The target is the copper resistance protein CopZ from Halomonas.

Target sequence: MVSNLFTTSRRWIGGLAVALLTAGHAYAQDVQVTDARVSLLPGEQPGAGYFQLYNAGDEAVILVGAESDAFENVELHVSSDQDGMAHMHAVEQVEIAPGERFAFAPKGHHLMLIGRQAALEAGDEVDVRLEFSDEQRLSVTFDVVSPAAL

Starting minibinder: SDFEWEMPKDEMRRIIEEALREMREEAEEEDGEEAEEIAEMEKIFREMSEDEVITHFFYFLYYLR

The two are predicted to dock like this:
């Protein structure tokens, strides 16, 4: 008994949907981070996170938080010096305008990395995920440094 | 707005140095290795910039053990 040859090749459906575009914008990564460091005292003390952020996009981005598996909690803070008084307070968010270069630095904005979950020392690396208002996350490797080296 | 902390800058180093000295002296009676760790921290604070001291100050005293 000979069955007919399968002629199922008649419909080459759409293998050729060359939808090349361009998931390049599915999670627009127009934010660039450089010089990421954690200033970390010995022992169980909190760390201070610093970095440079560049918004290469054409819309504002809003940093709303950060987290790291190496710490229990990460907070956004700003410090200032006014008339011989040091001030520090938490902030809920930081807006970075299109084309803006924004520094997280010892004077001004910084991360406070609290409740370290592992032993860390100068020369180590820590991954920190920056969280934005549009629910995107950016993973950044921070170099651990002594506060005295800054 | 309720999370603002403030301190006279010229008191920050004095408060930290006194706290660390007291801890080191107590540790020297019980645990010399701990005393050396505290001495290292004293050195770091002495070498830190003022901006770094401000950044670390308000949580530092809370997390001293």
């Amino acid at each position: 008994m000979v069955s007919n040859l399968f002629t199922t090749s008649r419909r080459w459906i759409g293998g050729l949907a060359v939808a090349l575009l361009t998931a390049g914008h599915a999670y627009a990564q127009d934010v660039q981070v450089t010089d990421a460091r954690v200033s970390l005292l010995p022992g169980e003390q909190p760390g201070a996170g610093y970095f440079q952020l560049y918004n290469a996009g054409d819309e504002a981005v809003i940093l709303v938080g950060a987290e790291s598996d190496a710490f229990e909690n990460v907070e956004l803070h700003v410090s200032s010096d006014q008339d011989g008084m040091a001030h520090m307070h938490a902030v809920e968010q930081v807006e970075i305008a299109p084309g803006e270069r924004f520094a997280f630095a010892p004077k001004g904005h910084h991360l406070m990395l609290i409740g370290r979950q592992a032993a860390l020392e100068a020369g180590d690396e820590v991954d920190v995920r920056l969280e934005f208002s549009d629910e995107q996350r950016l993973s950044v490797t921070f170099d651990v440094v002594s506060p005295a080296a800054l | 707005s309720d999370f603002e902390w403030e301190m006279p800058k010229d008191e920050m180093r004095r408060i930290i140095e006194e706290a660390l000295r007291e801890m080191r002296e107590e540790a020297e009676e019980e645990d010399g290795e701990e005393a050396e760790e505290i001495a290292e921290m004293e050195k770091i604070f002495r070498e830190m910039s003022e901006d770094e001291v401000i950044t670390h100050f308000f949580y530092f005293l809370y997390y001293l053990r």

Nothing was tested at the bench, so all structures and effects on binding are computed predictions.

We began with I54->R and F58->H in the binder's third helix, where I54 touched target A86 and F58 touched target M88. Here's the takeaway for this pair: predicted binding deteriorated, so the starting design remained the parent. Both contacts survived, and R54 added a salt bridge to target D81. Putting polar groups beside nonpolar surface may have cost more than the bridge repaid, though neither mutation can be blamed individually.

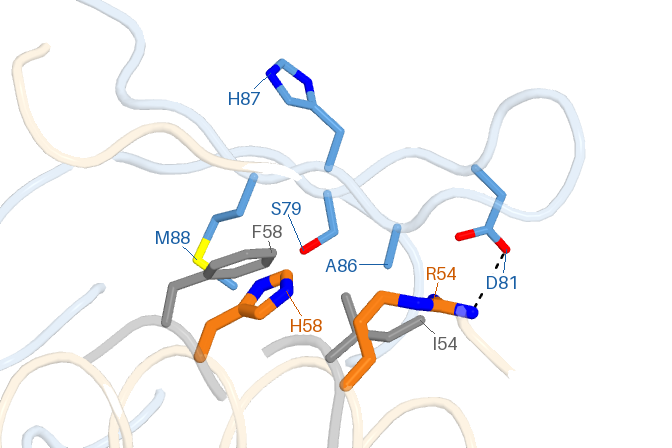
I54->R and F58->H near target D81, A86 and M88, with old side chains gray, new ones orange and target residues blue. Here and below, any dashes link polar atoms that lie close in one sampled model; the text goes by what most predictions agree on, which may be fewer bonds.

Next came A19->I, at a first-helix position with no steady target contact. With it in place, modelled binding was stronger than for the parent, and we kept it. I19 also stayed clear of the target, so it may have helped by filling out the binder's core. Binder Y59 lost its hydrogen bond to target E75, as in the previous variant, suggesting that bond was dispensable.

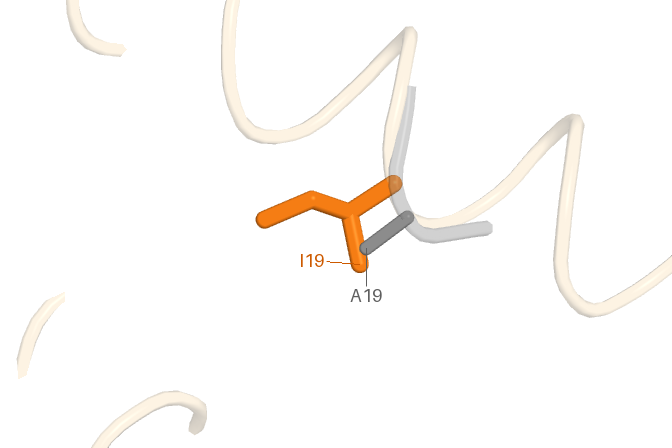
A19->I, with no target residue near enough to draw.

In the second helix, binder I44 rested against target L41, P42 and P147. We checked I44->L in silico, and it looked like a wash. Leucine gave up P147 but held the other contacts, apparently enough for a similarly greasy side chain. We stayed with isoleucine.

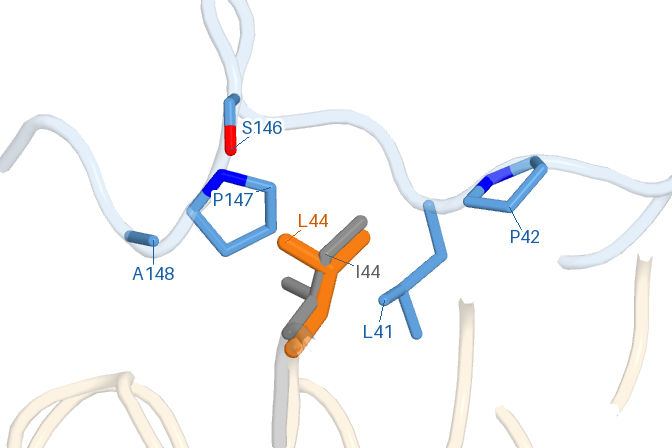
I44->L beside target L41, P42 and P147.

E6->K and M7->I altered the binder's strand, where E6 touched target M85 and H87, and M7 made a backbone hydrogen bond with target A86. The takeaway: computed binding held steady, and the parent stood. K6 retained only H87, and binder W5 lost its backbone bond to target M88. I7 preserved the A86 bond, as fits an interaction made by the main chain.

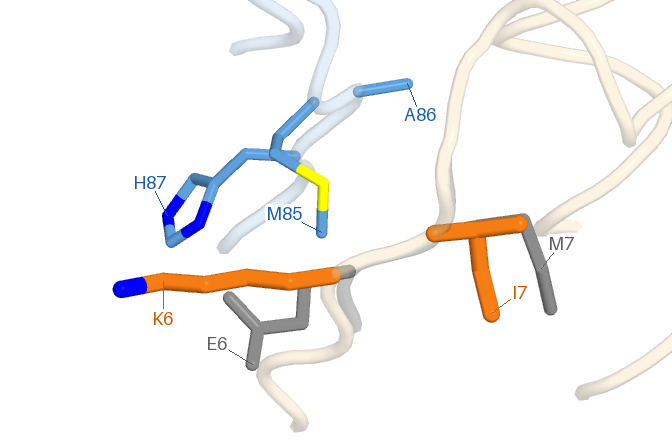
E6->K and M7->I alongside target M85, A86 and H87.

Then came E37->D in the second helix and F60->I in the third, whose original residues met target P42 and Q45 respectively. With both in place, predicted binding was about the same as the parent's, and neither was adopted. The smaller side chains reached the same partners, suggesting that neither contact needed the extra bulk.

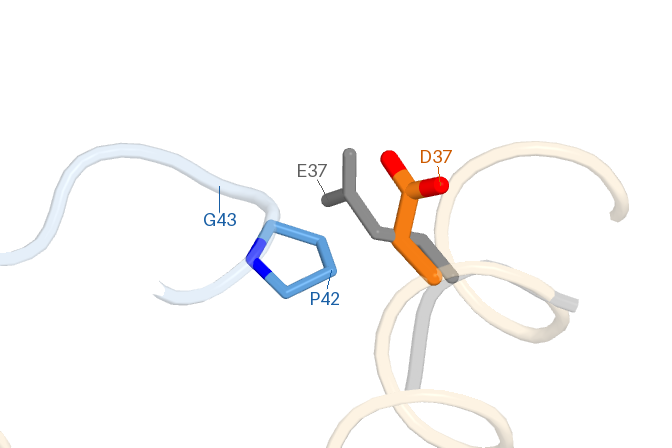
E37->D near target P42 and G43.

In the third helix, T55->V replaced a threonine that touched target H110 and hydrogen-bonded to target S79 and the P106 backbone. Checked in silico, it looked like an upgrade and became the new parent. Valine gave up the hydrogen bonds and nestled against P106 and H110. It has nearly threonine's shape, with a methyl replacing the hydroxyl, so those bonds probably had not repaid the cost of stripping water from a polar group.

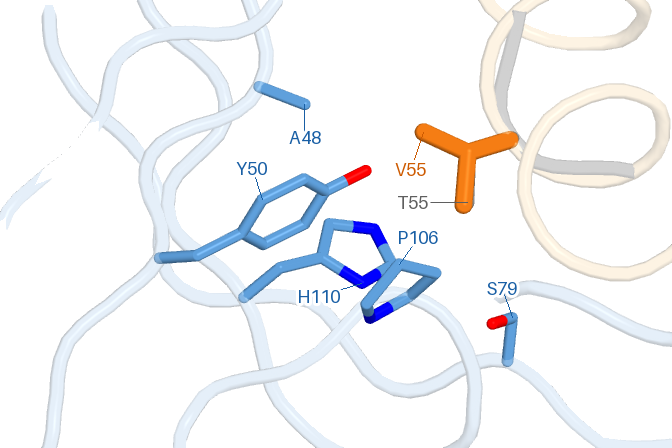
T55->V among target S79, P106 and H110.

E52->R reversed a charge in the same helix, where the glutamate hydrogen-bonded to target S39 and Y50 and leaned on Y50 and P106. Here the takeaway was that predicted binding deteriorated, so we retained E52. Arginine touched target P106 and L150 but made neither hydrogen bond. A carboxylate can accept bonds from those serine and tyrosine hydroxyls, a role that arginine, a donor, is poorly suited to fill.

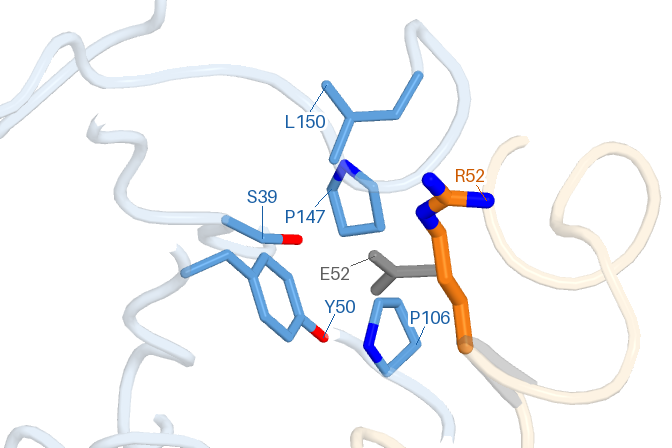
E52->R with target S39, Y50, P106 and L150.

Near the binder's C-terminus, Y63 lay along target E44 and Q45. With Y63->W in place, modelled binding matched the parent's, and tyrosine stayed. Tryptophan met the same residues, so this polar loop seemed to offer a larger ring nothing extra.

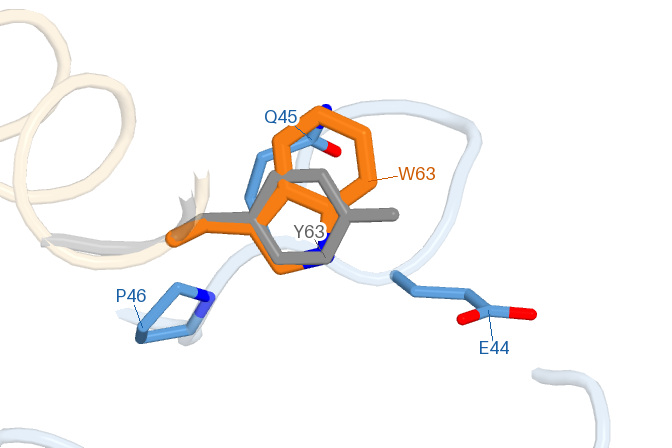
Y63->W next to target E44, Q45 and P46.

Back in the second helix, binder M41 contacted target P42. We checked M41->K computationally, saw little difference and left it behind. Lysine maintained that contact and added a hydrogen bond to target Q45. If the site is exposed, competition from water could explain why the bond bought nothing.

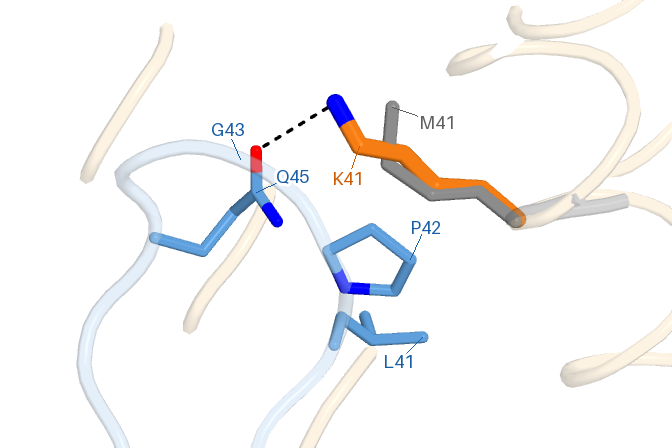
M41->K near target P42 and Q45.

K9->E and F45->K came together. In the first helix, K9 formed a salt bridge with target D81 and a backbone bond with target G84, while F45 in the second helix touched target L41. The takeaway for this variant: computed binding deteriorated, and we discarded it. E9 held the backbone bond but placed a negative charge beside D81, and K45 had no steady target contact. Repulsion, lost hydrophobic contact or both could be responsible.

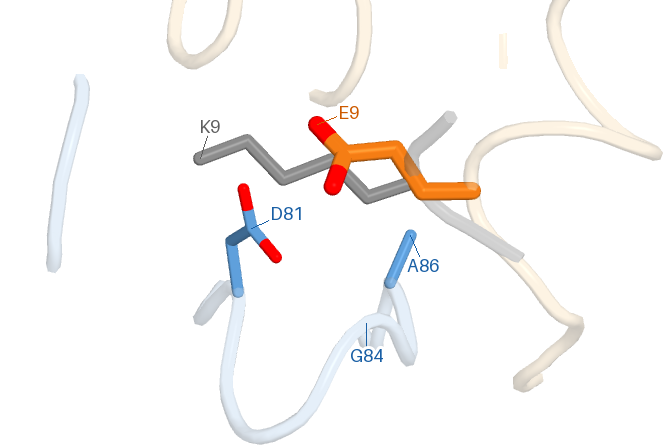
K9->E beside target D81, G84 and A86.

We then tried S1->I and M48->F. The binder's N-terminal serine only grazed target E75 and A90, while M48, in the loop before the third helix, met target P147. With these in place, predicted binding was far weaker than for the parent, which we kept. I1 brushed A90, and F48 touched target L41 and P147, but binder H56 lost contact with those same residues. The rigid ring may have crowded H56 out, although a contribution from I1 cannot be excluded.

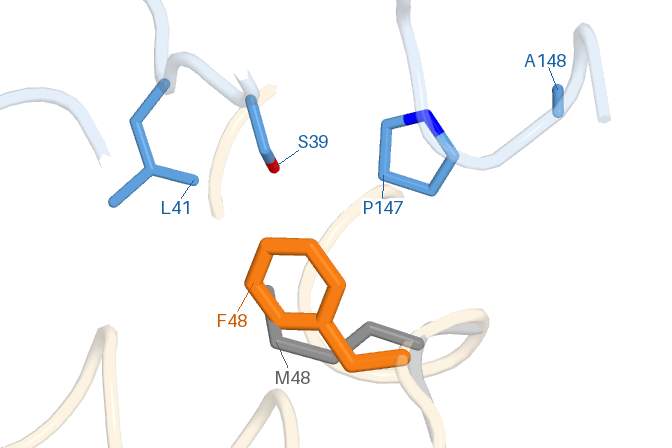
M48->F among target S39, L41, P147 and A148.

The next variant combined W5->M and Y62->W. In the strand, W5 touched target M88 and shared a backbone bond with it; in the third helix, Y62 covered target P46, M112 and I114. In silico this looked like an upgrade, and both mutations went forward. M5 preserved only the backbone bond, W62 met the same partners as tyrosine, and binder S1 and F3 picked up target E75 and H89 respectively. A broader ring may cover that nonpolar patch better, or a slimmer residue 5 may let the N-terminus settle; the pair leaves this unresolved.

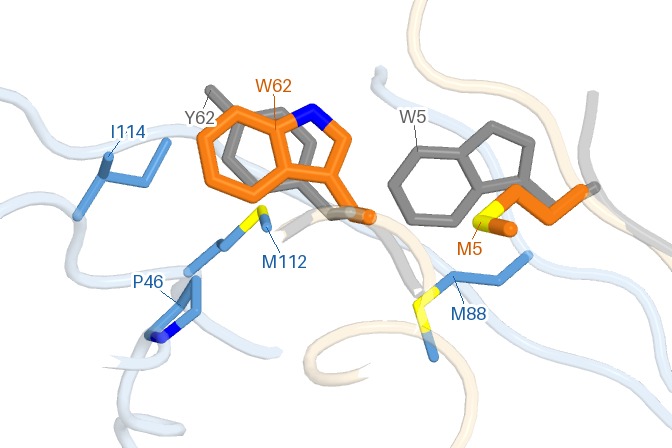
Y62->W and W5->M with target P46, M88, M112 and I114.

E37->L and E40->I replaced second-helix glutamates that both touched target P42. The takeaway was that modelled binding held steady, so the parent was unchanged. L37 still reached P42, while I40 only skimmed it. This edge of the interface apparently did not reward extra hydrophobicity.

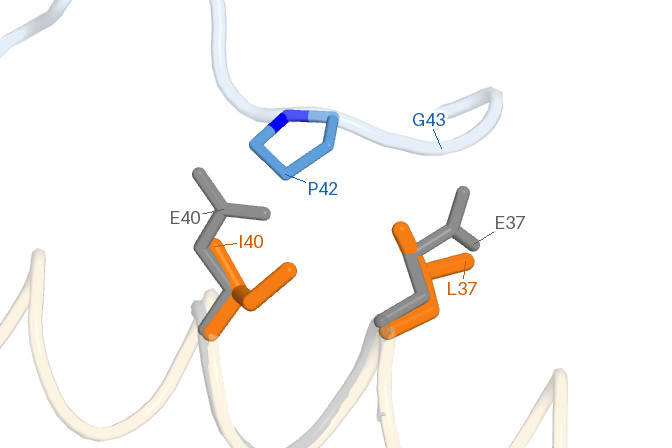
E37->L and E40->I near target P42 and G43.

Farther along that helix, binder E47 made only glancing contact with target A148. With E47->S in place, predicted binding was about the same, and we passed over it. Serine sat more steadily against A148, but so small a contact probably buried little surface.

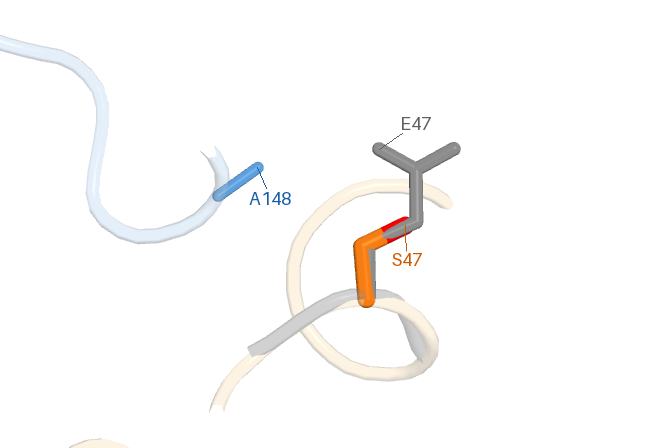
E47->S beside target A148.

Binder V55, now touching target M88, P106 and H110, was the site of V55->I. The computation called it a wash, and valine remained. Isoleucine met the same partners, while binder E52 traded target P106 for L150. The site seemed to accept either branched, nonpolar side chain without rewarding the extra carbon.

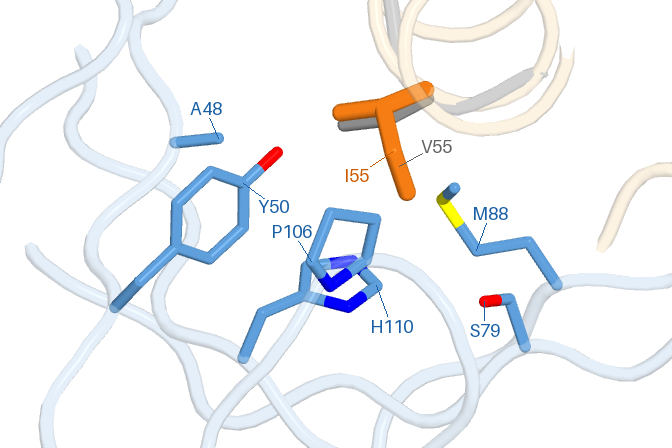
V55->I among target M88, P106 and H110.

Next were F3->Y and E37->R. Near the binder's N-terminus, F3 nestled among target H77, M88, H89 and M112 and made a backbone bond with A90; E37 touched target P42. Here's the takeaway: predicted binding deteriorated, and we dropped both. Y3 lost the backbone bond and made only faint contacts, binder S1 let go of target E75, and R37 reached target P42 and G43. Since position 37 had tolerated other substitutions, the likelier culprit was the tyrosine hydroxyl dislodging the N-terminus, though it was never tested alone.

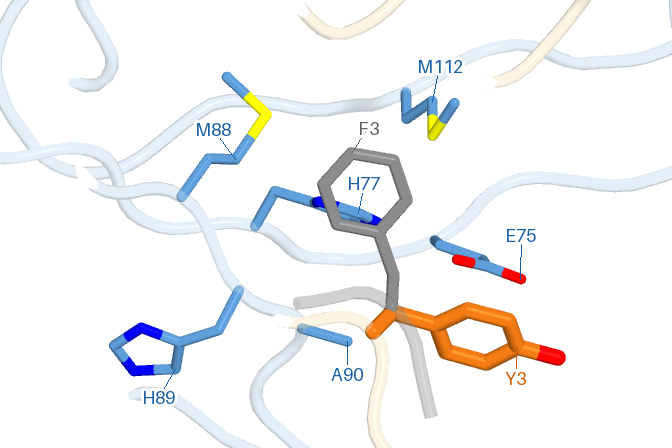
F3->Y with target H77, M88, H89, A90 and M112.

We also paired E6->Q with F60->D. Binder E6 touched target M85 and H87, hydrogen-bonding to the latter, and F60 rested on target Q45. With these mutations, modelled binding was weaker than the parent's, so neither was retained. Q6 stayed in contact but lost the hydrogen bond, and D60 shifted to target P46. Isoleucine had been tolerated at 60 in another pair, so introducing a charge there was a plausible, unproven cause.

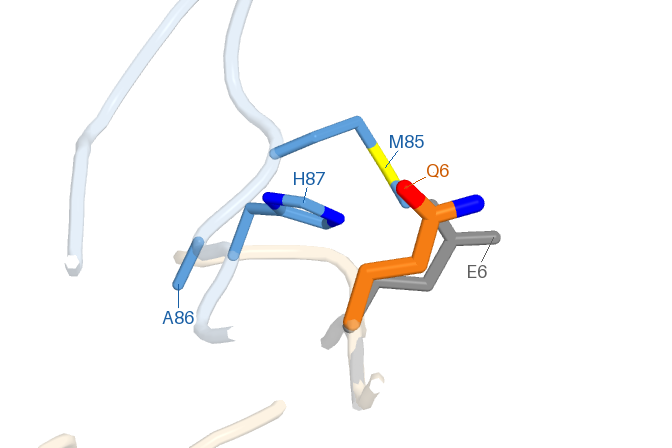
E6->Q alongside target M85, A86 and H87.

E6->R changed that same strand glutamate alone, with its M85 contact and H87 hydrogen bond. In silico it looked like a wash, and E6 stayed. Arginine merely touched target H87. The hydrogen bond therefore seemed expendable, which pointed further toward D60 in the preceding variant.

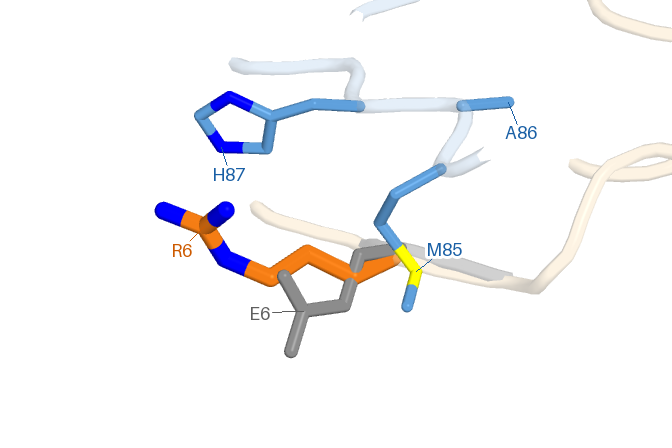
E6->R alongside target M85, A86 and H87.

In the middle of the third helix, binder F58 lay across target A86, H87 and M88. The takeaway for F58->P was that computed binding deteriorated, and we kept phenylalanine. Proline reached only M88. It lacks both the broad ring and the backbone NH that a helix needs, so lost surface and helix distortion probably both mattered.

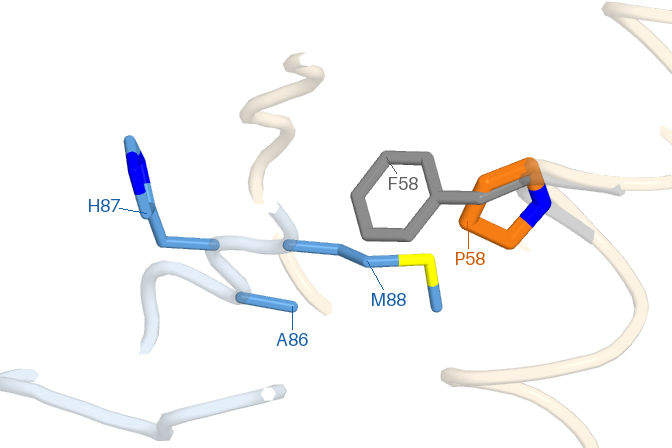
F58->P near target A86, H87 and M88.

The best design carried W5->M, A19->I, T55->V and Y62->W, and was predicted to bind far better than the starting design, with a confidently modelled interface.

Final sequence: SDFEMEMPKDEMRRIIEEILREMREEAEEEDGEEAEEIAEMEKIFREMSEDEVIVHFFYFLWYLR

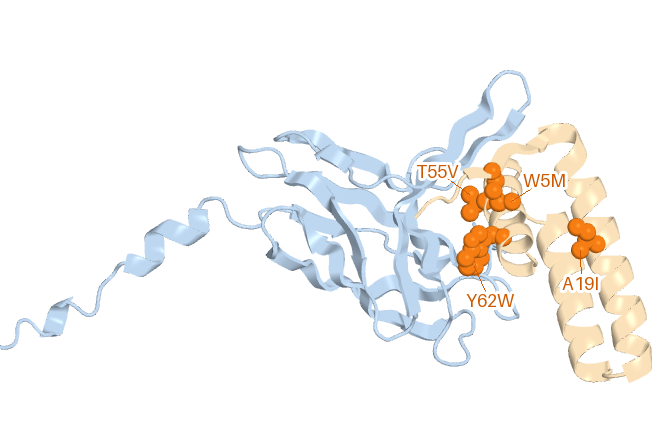
The final complex, with the target pale blue, the binder pale orange and side chains that differ from the start as orange spheres.

So what does CopZ want? The predictions favor a binder strand that pairs through its backbone with target A86 and M88, flanked by F3 tucked against target H77 and M112, and by K9 facing target D81. They favor a largely nonpolar face on the third helix: valine or isoleucine at 55 against target P106 and H110, phenylalanine at 58 over target M88, and aromatics at 59 and 62 by target P46 and M112. Within that face, E52 supplies an acceptor for target S39 and Y50. Hydrophobic binder residues at 44, 45 and 48 cover target L41 and P147, and isoleucine at 19 appears to help indirectly.

Binder positions 6, 37, 40, 41, 47 and 63 looked forgiving, and extra contacts there brought no predicted gain. The clearest things to avoid are arginine at 52 and proline at 58. Paired mutations also counsel caution, less certainly, about polar replacements at 3, 45, 54, 58 and 60, a negative charge facing target D81, and a bulky ring at 48, which was part of the largest predicted loss.